# Substitutions in a nanobody against a gp18 domain protein

A tryptophan on a helix near the C-terminus was the most distinctive residue of this site, which also took in neighboring strands and loops. The target was the cyanophage baseplate Pam3 plug gp18 domain-containing protein from Parablautia intestinalis, and the binder was a nanobody (VHH).

Target sequence: MEYIQVPDMNDSFSRVILCQKEYLIRFLYNGEHDYWSFGVYDTGKNILLQHRKIVPVAPLTHFDVSVHIPQGIFGCFTNLKHVGRKDFANGNVEFAFIPWEDLEVWRKENEIIR

Starting nanobody: QVQLVETGGGLVQTGGSLRLSCKASGRIVRLIIMGWFRQAPGKERDFVAKIRWDDDVTTYADSVKGRFTISRDNASNMVYLLMNNLKPEDTAVYYCAALVLLRDEGGELVFAYYWGQGTQVTVSS

Co-folded model of the target and the binder:
Amino acid sequence: MEYIQVPDMNDSFSRVILCQKEYLIRFLYNGEHDYWSFGVYDTGKNILLQHRKIVPVAPLTHFDVSVHIPQGIFGCFTNLKHVGRKDFANGNVEFAFIPWEDLEVWRKENEIIR
Amino acid sequence: QVQLVETGGGLVQTGGSLRLSCKASGRIVRLIIMGWFRQAPGKERDFVAKIRWDDDVTTYADSVKGRFTISRDNASNMVYLLMNNLKPEDTAVYYCAALVLLRDEGGELVFAYYWGQGTQVTVSS
């Protein structure tokens, strides 16, 4: 699992290495409706994953089946009801990528009974 | 079922200290993030501090930086909040929160947020 910093900017491209491959992630803030979205691009800025609204839900287990996108799930980790403009910068929200490889390892882990 | 149990709340004078504790228990595959929130009367829950379980990266609300310290004990699934130099504005119910990975009834991995019952912290002048 890899945590991804969301820049304190309304529109940014962040360079990341996911599954040993380089991508650009674009983070957009919509000031009119007060929400963030992200999209995944290749290093030539060709879109690979269409922009999706960042909402406070558990990571989705299904994305598009394209082999060109990072092989895993993106997630927004928070208990807030809504992700506002400053919530990434304040540390209220985490944005992360979970490779399928990590999920497969976790599926084999024993439950911790404490 | 997953349970979070807070302890360590109480009444303290301005400038005093308290340590809150929270134990996570139940059928958990993996702890992801544990943290603390607080709710003063008539207000929404506000973030206080969190710790990422896998790399110990901590994050604090600006209002508590330098006064509060979050820590964990991995062996016991415990998270702690050491609160120093307490002020009347720190008066609130403090909630433990955890993001966990667990199995649903079908055996599939799911992420879930859990809350503790809350513990009252009152800071008198």
């Amino acid at each position: 699992m890899e945590y991804i910093q969301v820049p304190d900017m309304n529109d940014s491209f962040s360079r990341v290495i996911l599954c040993q491959k380089e991508y650009l992630i674009r983070f957009l803030y919509n000031g009119e409706h007060d929400y963030w979205s992200f999209g995944v691009y290749d290093t030539g800025k060709n879109i690979l994953l269409q922009h999706r609204k960042i909402v406070p839900v558990a990571p989705l287990t299904h994305f598009d089946v394209s082999v060109h996108i990072p092989q895993g799930i993106f997630g927004c980790f928070t208990n807030l009801k809504h992700v506002g403009r400053k919530d990434f910068a304040n540390g209220n929200v985490e944005f992360a990528f979970i490779p399928w490889e990590d999920l497969e390892v976790w599926r084999k882990e024993n439950e911790i009974i404490r | 079922q997953v349970q979070l149990v807070e302890t360590g709340g109480g009444l303290v004078q301005t400038g005093g200290s308290l340590r809150l504790s929270c134990k996570a228990s139940g059928r958990i595959v993996r702890l992801i993030i544990m943290g603390w929130f607080r709710q003063a009367p008539g207000k929404e829950r506000d973030f206080v501090a969190k710790i990422r379980w896998d790399d110990d990266v901590t994050t604090y609300a600006d209002s508590v930086k330098g006064r509060f310290t979050i820590s964990r004990d991995n062996a016991s699934n415990m998270v702690y909040l050491l609160m120093n130099n307490l002020k009347p504005e720190d008066t609130a119910v403090y909630y433990c929160a955890a993001l966990v990975l667990l199995r649903d009834e079908g055996g599939e991995l799911v992420f879930a947020y859990y809350w503790g019952q809350g513990t009252q912290v009152t800071v008198s002048s």

All structures were predicted, and the binding outcomes were computed from them rather than measured. Numbering runs sequentially along each chain, not by an antibody scheme. Each variant was built on and compared with the parent sequence, meaning the best design at that point.

## Valine in place of Asp55

Asp55, in the binder's CDR2, only grazed target Tyr3. Modeling suggested that, with valine there, the binder lost much of its affinity. No reliable binding pose emerged, and so slight a contact did not explain so large a loss.

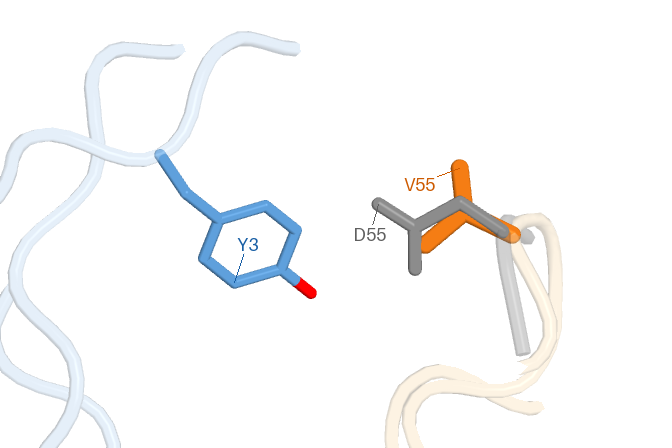
Valine (orange) in place of binder Asp55 (gray), overlaid on the parent pose, with target Tyr3 (blue). Throughout, dashed lines are the polar contacts of just the one model drawn; the text follows the consensus of the predictions, so the two can differ.

## Tyrosine in place of Leu99

Leu99, in the binder's CDR3, rested against target Phe77. The tyrosine form was predicted to perform on a par with the parent sequence and was not kept. The ring still met Phe77, suggesting room for a larger side chain, while binder Arg103 lost its hydrogen bond to the backbone of target Glu109.

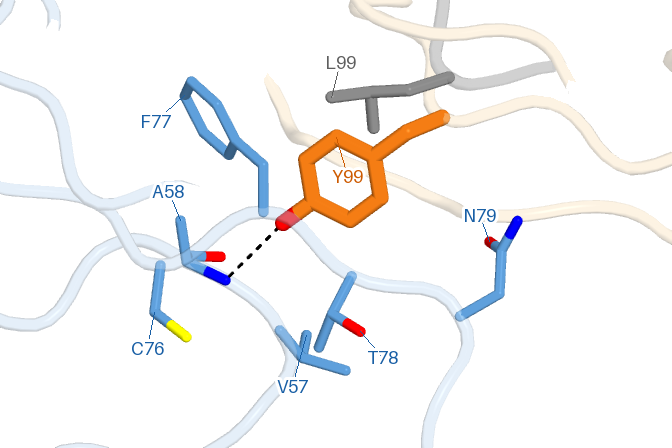
Tyrosine in place of binder Leu99, with target Phe77, Thr78 and Asn79.

## Asparagine in place of Arg52

The binder's CDR2 Arg52 lay against target Tyr3 and formed a salt bridge with target Glu94. Once asparagine was introduced, the predicted interaction weakened sharply. The variant could not be placed with confidence, plausibly because a short, neutral amide cannot replace that charge pair.

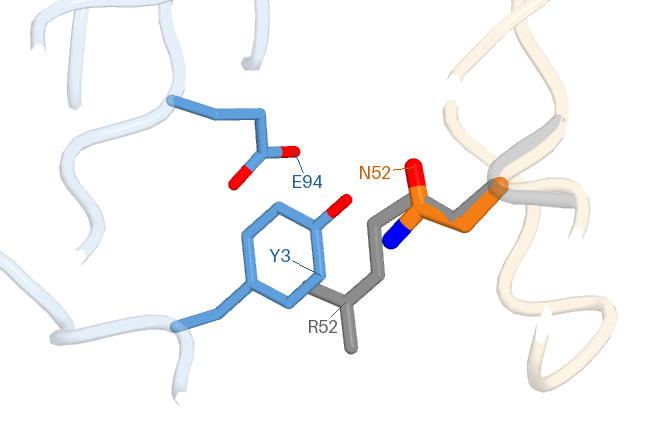
Asparagine in place of binder Arg52, overlaid on the parent pose, with target Tyr3 and Glu94.

## Methionine in place of Leu101

Leu101, in the binder's CDR3, sat against target Trp106. For the methionine variant, computed binding deteriorated greatly relative to the parent sequence. No dependable pose was found. Methionine is also hydrophobic, so leucine's branched shape may have mattered against the indole ring.

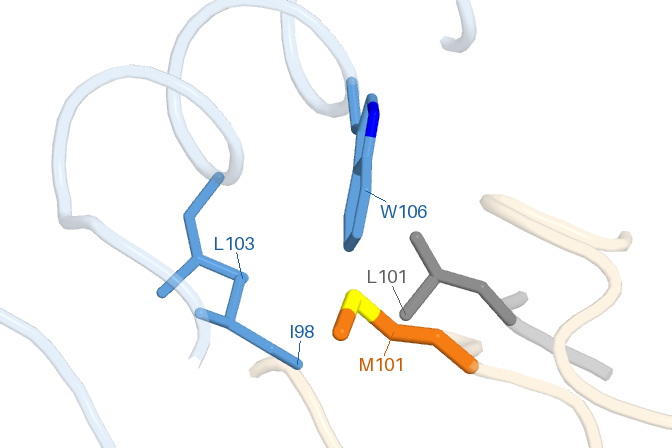
Methionine in place of binder Leu101, with target Ile98, Leu103 and Trp106.

## Glutamine in place of Leu101

Glutamine then replaced the same binder leucine beside target Trp106. Modeling suggested that the binder lost a great deal of affinity, again without a convincing pose. Like methionine, glutamine is flexible and lacks leucine's compact hydrocarbon fork, and its polar tip probably suited this patch poorly.

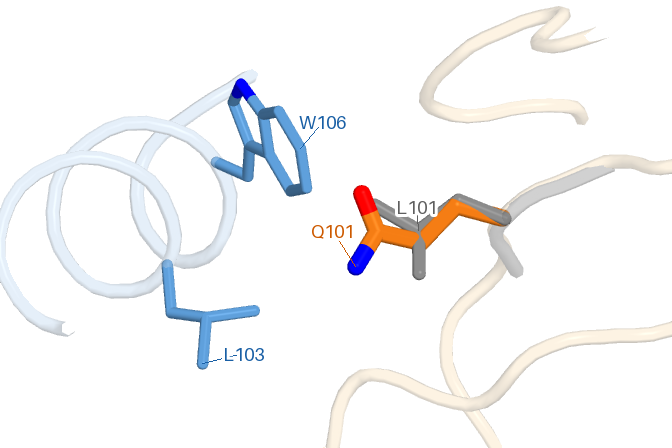
Glutamine in place of binder Leu101, overlaid on the parent pose, with target Leu103 and Trp106.

## Leucine in place of Arg103

The binder's CDR3 Arg103 hydrogen-bonded to the backbone of target Arg107 and Glu109. The leucine form was predicted to perform better and became the parent sequence.

The leucine itself only brushed target Arg107. Elsewhere, binder Val29, Asp54 and Leu109 gained contacts with target Trp106, Met1 and Leu103, respectively. Binder Arg27 lost its packing and salt bridge with target Glu111, and binder Ile28 lost its backbone hydrogen bond to target Ile112. Releasing polar ties near the target's tail may have let the loops settle better around the helix.

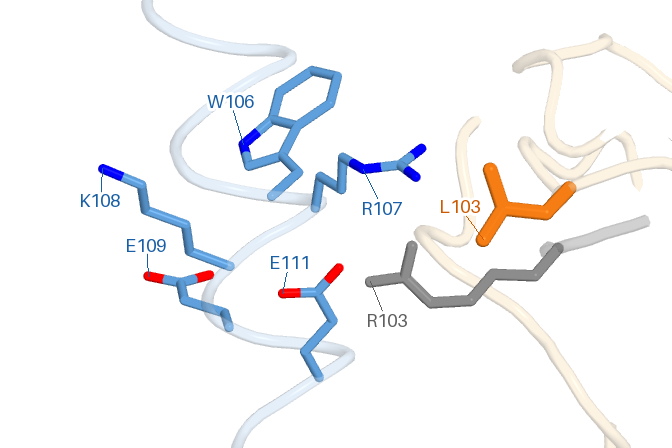
Leucine in place of binder Arg103, with target Trp106, Arg107, Glu109 and Glu111.

## Methionine in place of Arg52

Binder Arg52 now leaned on both Tyr3 and Glu94 of the target, with its salt bridge intact. Once methionine was introduced, the modeled interaction weakened severely, leaving no trustworthy pose. A long side chain without the charged guanidinium group was apparently not enough.

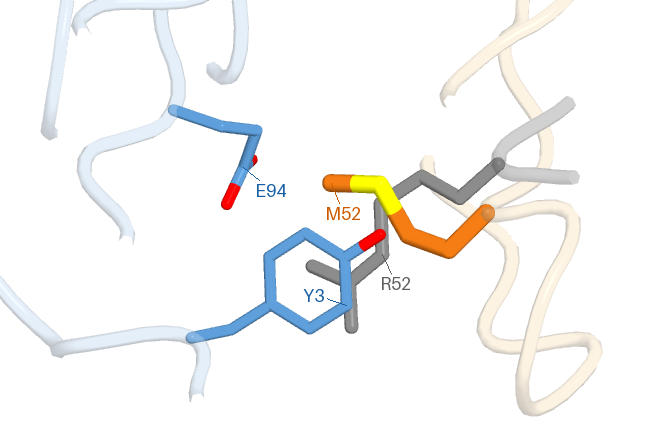
Methionine in place of binder Arg52, with target Tyr3 and Glu94.

## Isoleucine in place of Leu99

Binder Leu99, still against target Phe77, was exchanged for its isomer isoleucine. Relative to the parent sequence, predicted binding improved, and the substitution was carried forward with Leu103. Ile99 touched target Thr78 as well as Phe77, although binder Ile33 lost contact with Phe77. Branching closer to the backbone probably fitted this stretch of the target better.

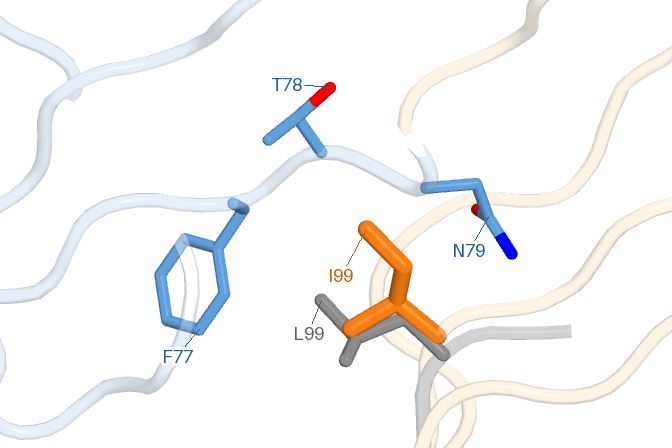
Isoleucine in place of binder Leu99, with target Phe77, Thr78 and Asn79.

## Serine in place of Glu105

Glu105, in the binder's CDR3, had no consistent partner on the target. Modeling suggested that the binder retained its affinity with serine, so the parent sequence stayed. Serine found no steady partner either, as would be expected of a position facing solvent. A new hydrogen bond from the backbone of binder Ala98 to target Asn79 brought no evident benefit.

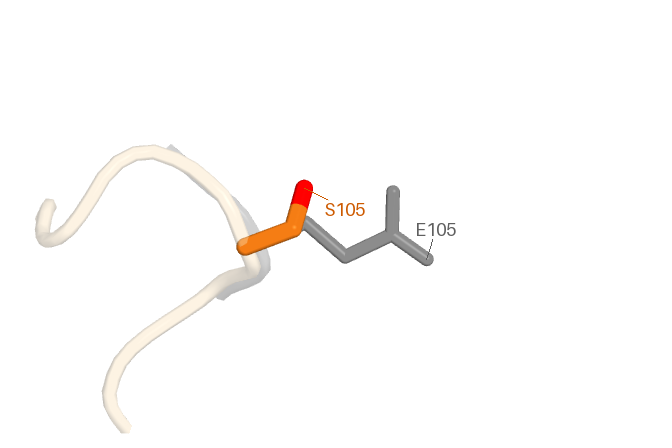
Serine in place of binder Glu105, with no target residue near enough to draw.

## Arginine in place of Ile33

The binder's CDR1 Ile33 by now rested on target Glu94. The arginine form was predicted to perform far worse than the parent sequence. Instead of pairing with the glutamate, arginine hydrogen-bonded to target Asn79. With binder Lys50 and Arg52 already at Glu94, another bulky cation may have been crowded out or repelled.

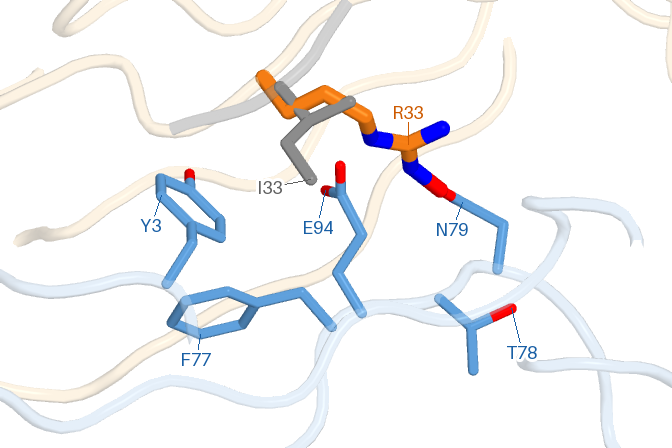
Arginine in place of binder Ile33, with target Phe77, Asn79 and Glu94.

## Arginine in place of Lys50

Lys50, in the binder's CDR2, lay along target Glu94, formed a salt bridge with it and hydrogen-bonded to the backbone of target Gly91. Once arginine was introduced, the predicted interaction weakened. Arginine kept all those contacts and added packing against Gly91, so the contacts did not explain the loss. Its broader head may have been harder to accommodate.

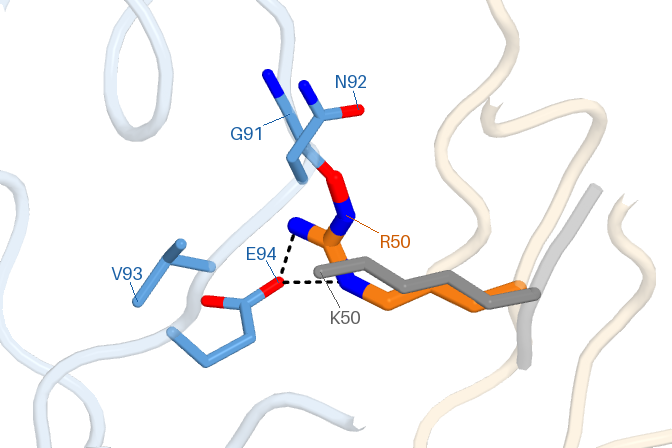
Arginine in place of binder Lys50, with target Gly91, Asn92, Val93 and Glu94.

## Valine in place of Ile33

Valine shortened binder Ile33 by a carbon where it met target Glu94. Computed binding deteriorated relative to the parent sequence. Valine scarcely reached Glu94, and binder Phe111 lost contact with target Ala58. Taken with the arginine result, this suggested a space suited to a hydrophobic side chain of isoleucine's size.

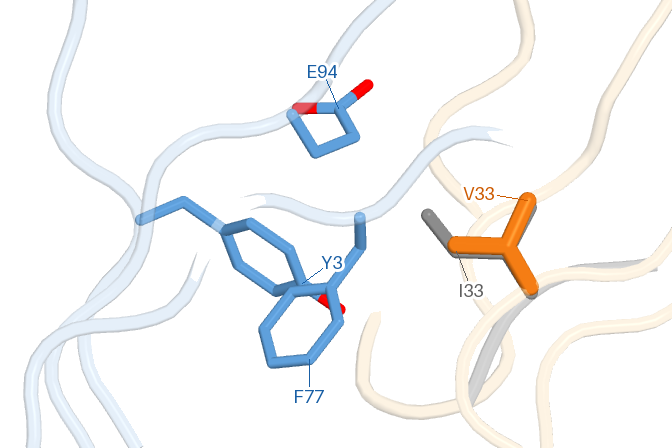
Valine in place of binder Ile33, with target Tyr3, Phe77 and Glu94.

## Alanine in place of Tyr113

Tyr113, late in the binder's CDR3, lay against target Thr78. Modeling suggested that, upon trimming it to alanine, the binder gained affinity, and this variant became the parent sequence. Binder Ala113 and Ile99 both now met target Asn79, while binder Phe111 lost contact with target Ala58. Removing the ring may have let the Asn79 loop sit closer.

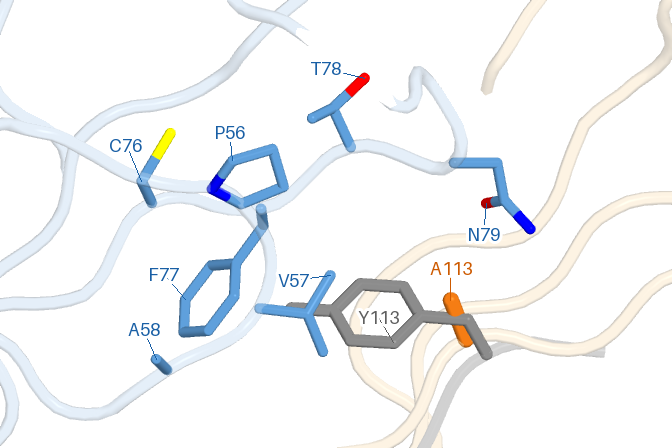
Alanine in place of binder Tyr113, with target Ala58, Phe77, Thr78 and Asn79.

## Leucine in place of Ile28

The binder's CDR1 Ile28 made only glancing contact with target Asn110. The leucine form was predicted to perform about as well as the parent sequence and was not adopted. Its backbone hydrogen-bonded to target Arg114, and binder Asp54 picked up target Met1. Both partners were chain ends, whose likely mobility could make such contacts worth little.

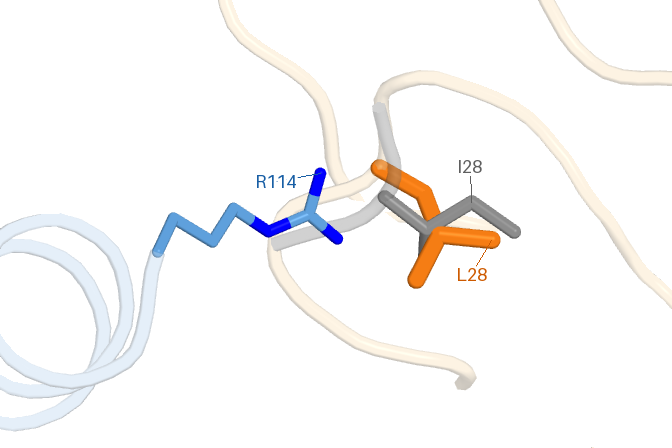
Leucine in place of binder Ile28, with target Arg114.

## Isoleucine in place of Arg52

Binder Arg52 still touched target Tyr3 and paired with target Glu94. Once isoleucine was introduced, the computed interaction weakened drastically. Isoleucine held no steady contact and the pose shifted, separating binder Phe37, Thr59 and Phe111 from target Leu80, Gly91 and Ile73, respectively. As with asparagine and methionine, the missing salt bridge was a likely cause.

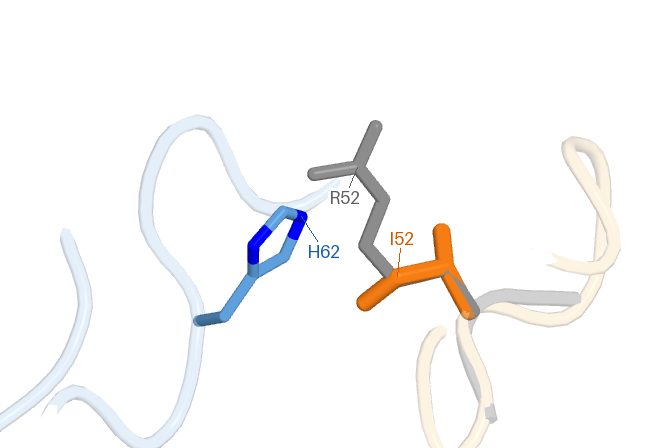
Isoleucine in place of binder Arg52, with the parent overlaid on the variant's pose and target His62 drawn.

## Glutamate in place of Gly107

The binder's CDR3 Gly107 hydrogen-bonded through its backbone to target Arg107. With glutamate there, predicted binding was essentially unchanged, and the parent sequence stood. The backbone bond survived, but no salt bridge appeared, suggesting that the new side chain pointed away from the arginine.

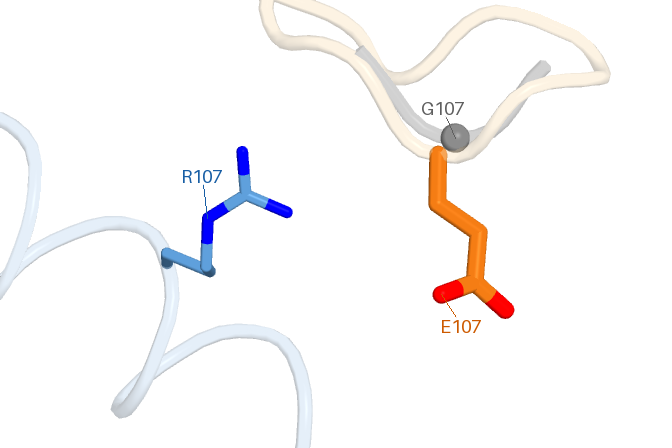
Glutamate in place of binder Gly107, with target Arg107.

## Phenylalanine in place of Ile32

Ile32, in the binder's CDR1, pressed against target Phe77. Modeling suggested that the binder retained its affinity with phenylalanine, which was not carried forward. The ring reached target Met1 and Trp106 as well as Phe77, and binder Ile33 regained Phe77. However, binder Arg52 lost its packing against target Glu94, which may have offset those gains.

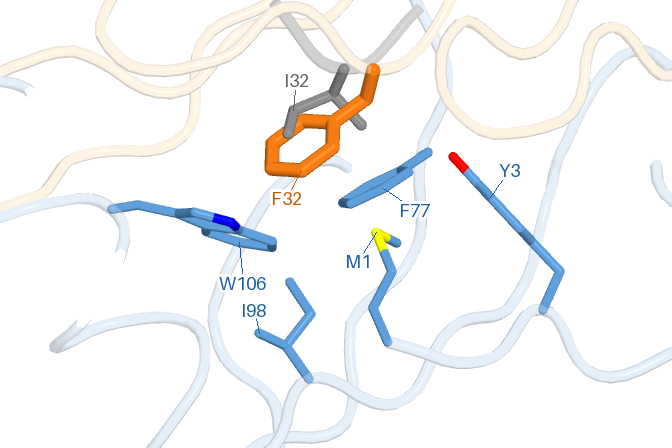
Phenylalanine in place of binder Ile32, with target Met1, Phe77 and Trp106.

## Serine in place of Gly107

Serine replaced binder Gly107, whose backbone bonded to target Arg107. This form was predicted to perform on a par with the parent sequence and was not kept. The hydrogen bond persisted, and binder Asp54 gained contact with target Met1. As with glutamate, the side chain probably mattered little because the main chain made the bond.

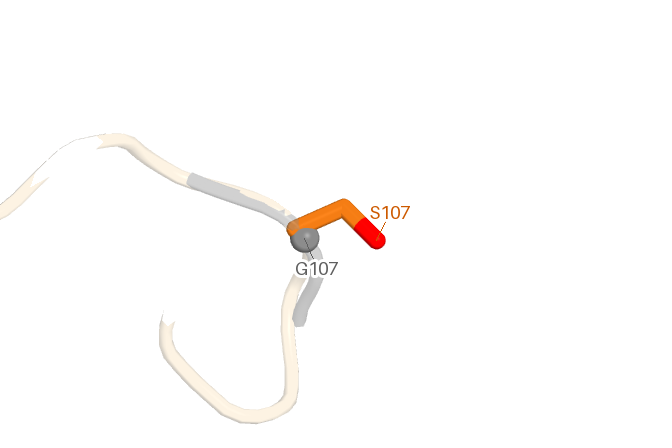
Serine in place of binder Gly107, with no target residue near enough to draw.

## The design with Ile99, Leu103 and Ala113

The best design carried isoleucine in place of Leu99, leucine in place of Arg103 and alanine in place of Tyr113, all in CDR3. It was predicted to bind far better than the starting nanobody, with a confidently modeled interface.

Final sequence: QVQLVETGGGLVQTGGSLRLSCKASGRIVRLIIMGWFRQAPGKERDFVAKIRWDDDVTTYADSVKGRFTISRDNASNMVYLLMNNLKPEDTAVYYCAAIVLLLDEGGELVFAAYWGQGTQVTVSS

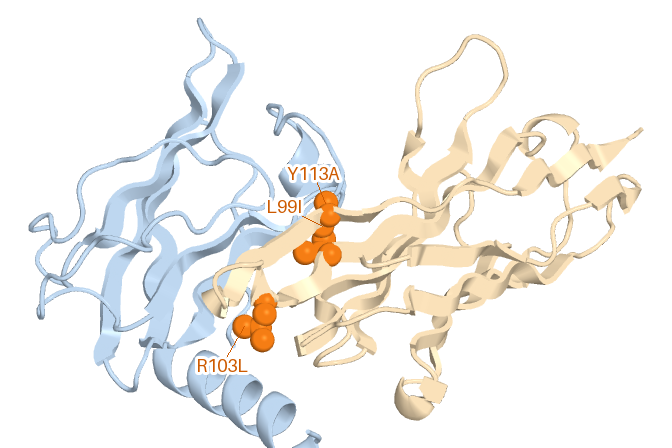
The final complex, with the target pale blue, the binder pale orange and the substituted side chains as orange spheres.

## What the predictions favored

On the polar side of the site, the predictions favored binder Lys50 and Arg52 paired with target Glu94, and binder Ile33 packed alongside. On the hydrophobic side, they favored binder Leu101 against target Trp106. Binder Ile32, Ile99 and Phe111 covered target Phe77, with isoleucine preferred at 99 and phenylalanine tolerated at 32. Binder Val29, Arg30 and Leu109 also lined the target helix, although they, like Phe111, were never varied.

Smaller, nonpolar residues were favored at binder positions 103 and 113: leucine beside the target helix and alanine beside target Asn79. Binder positions 28, 105 and 107 tolerated the substitutions tried without gaining from them.

The predictions argued against neutral replacements for binder Arg52, arginine at 33 or 50, valine at 33 or 55, and methionine or glutamine at 101. Added contacts alone were a poor guide. The modeled interface favored keeping the charge pairs at target Glu94 and matching side-chain shape closely around target Phe77, Asn79 and Trp106.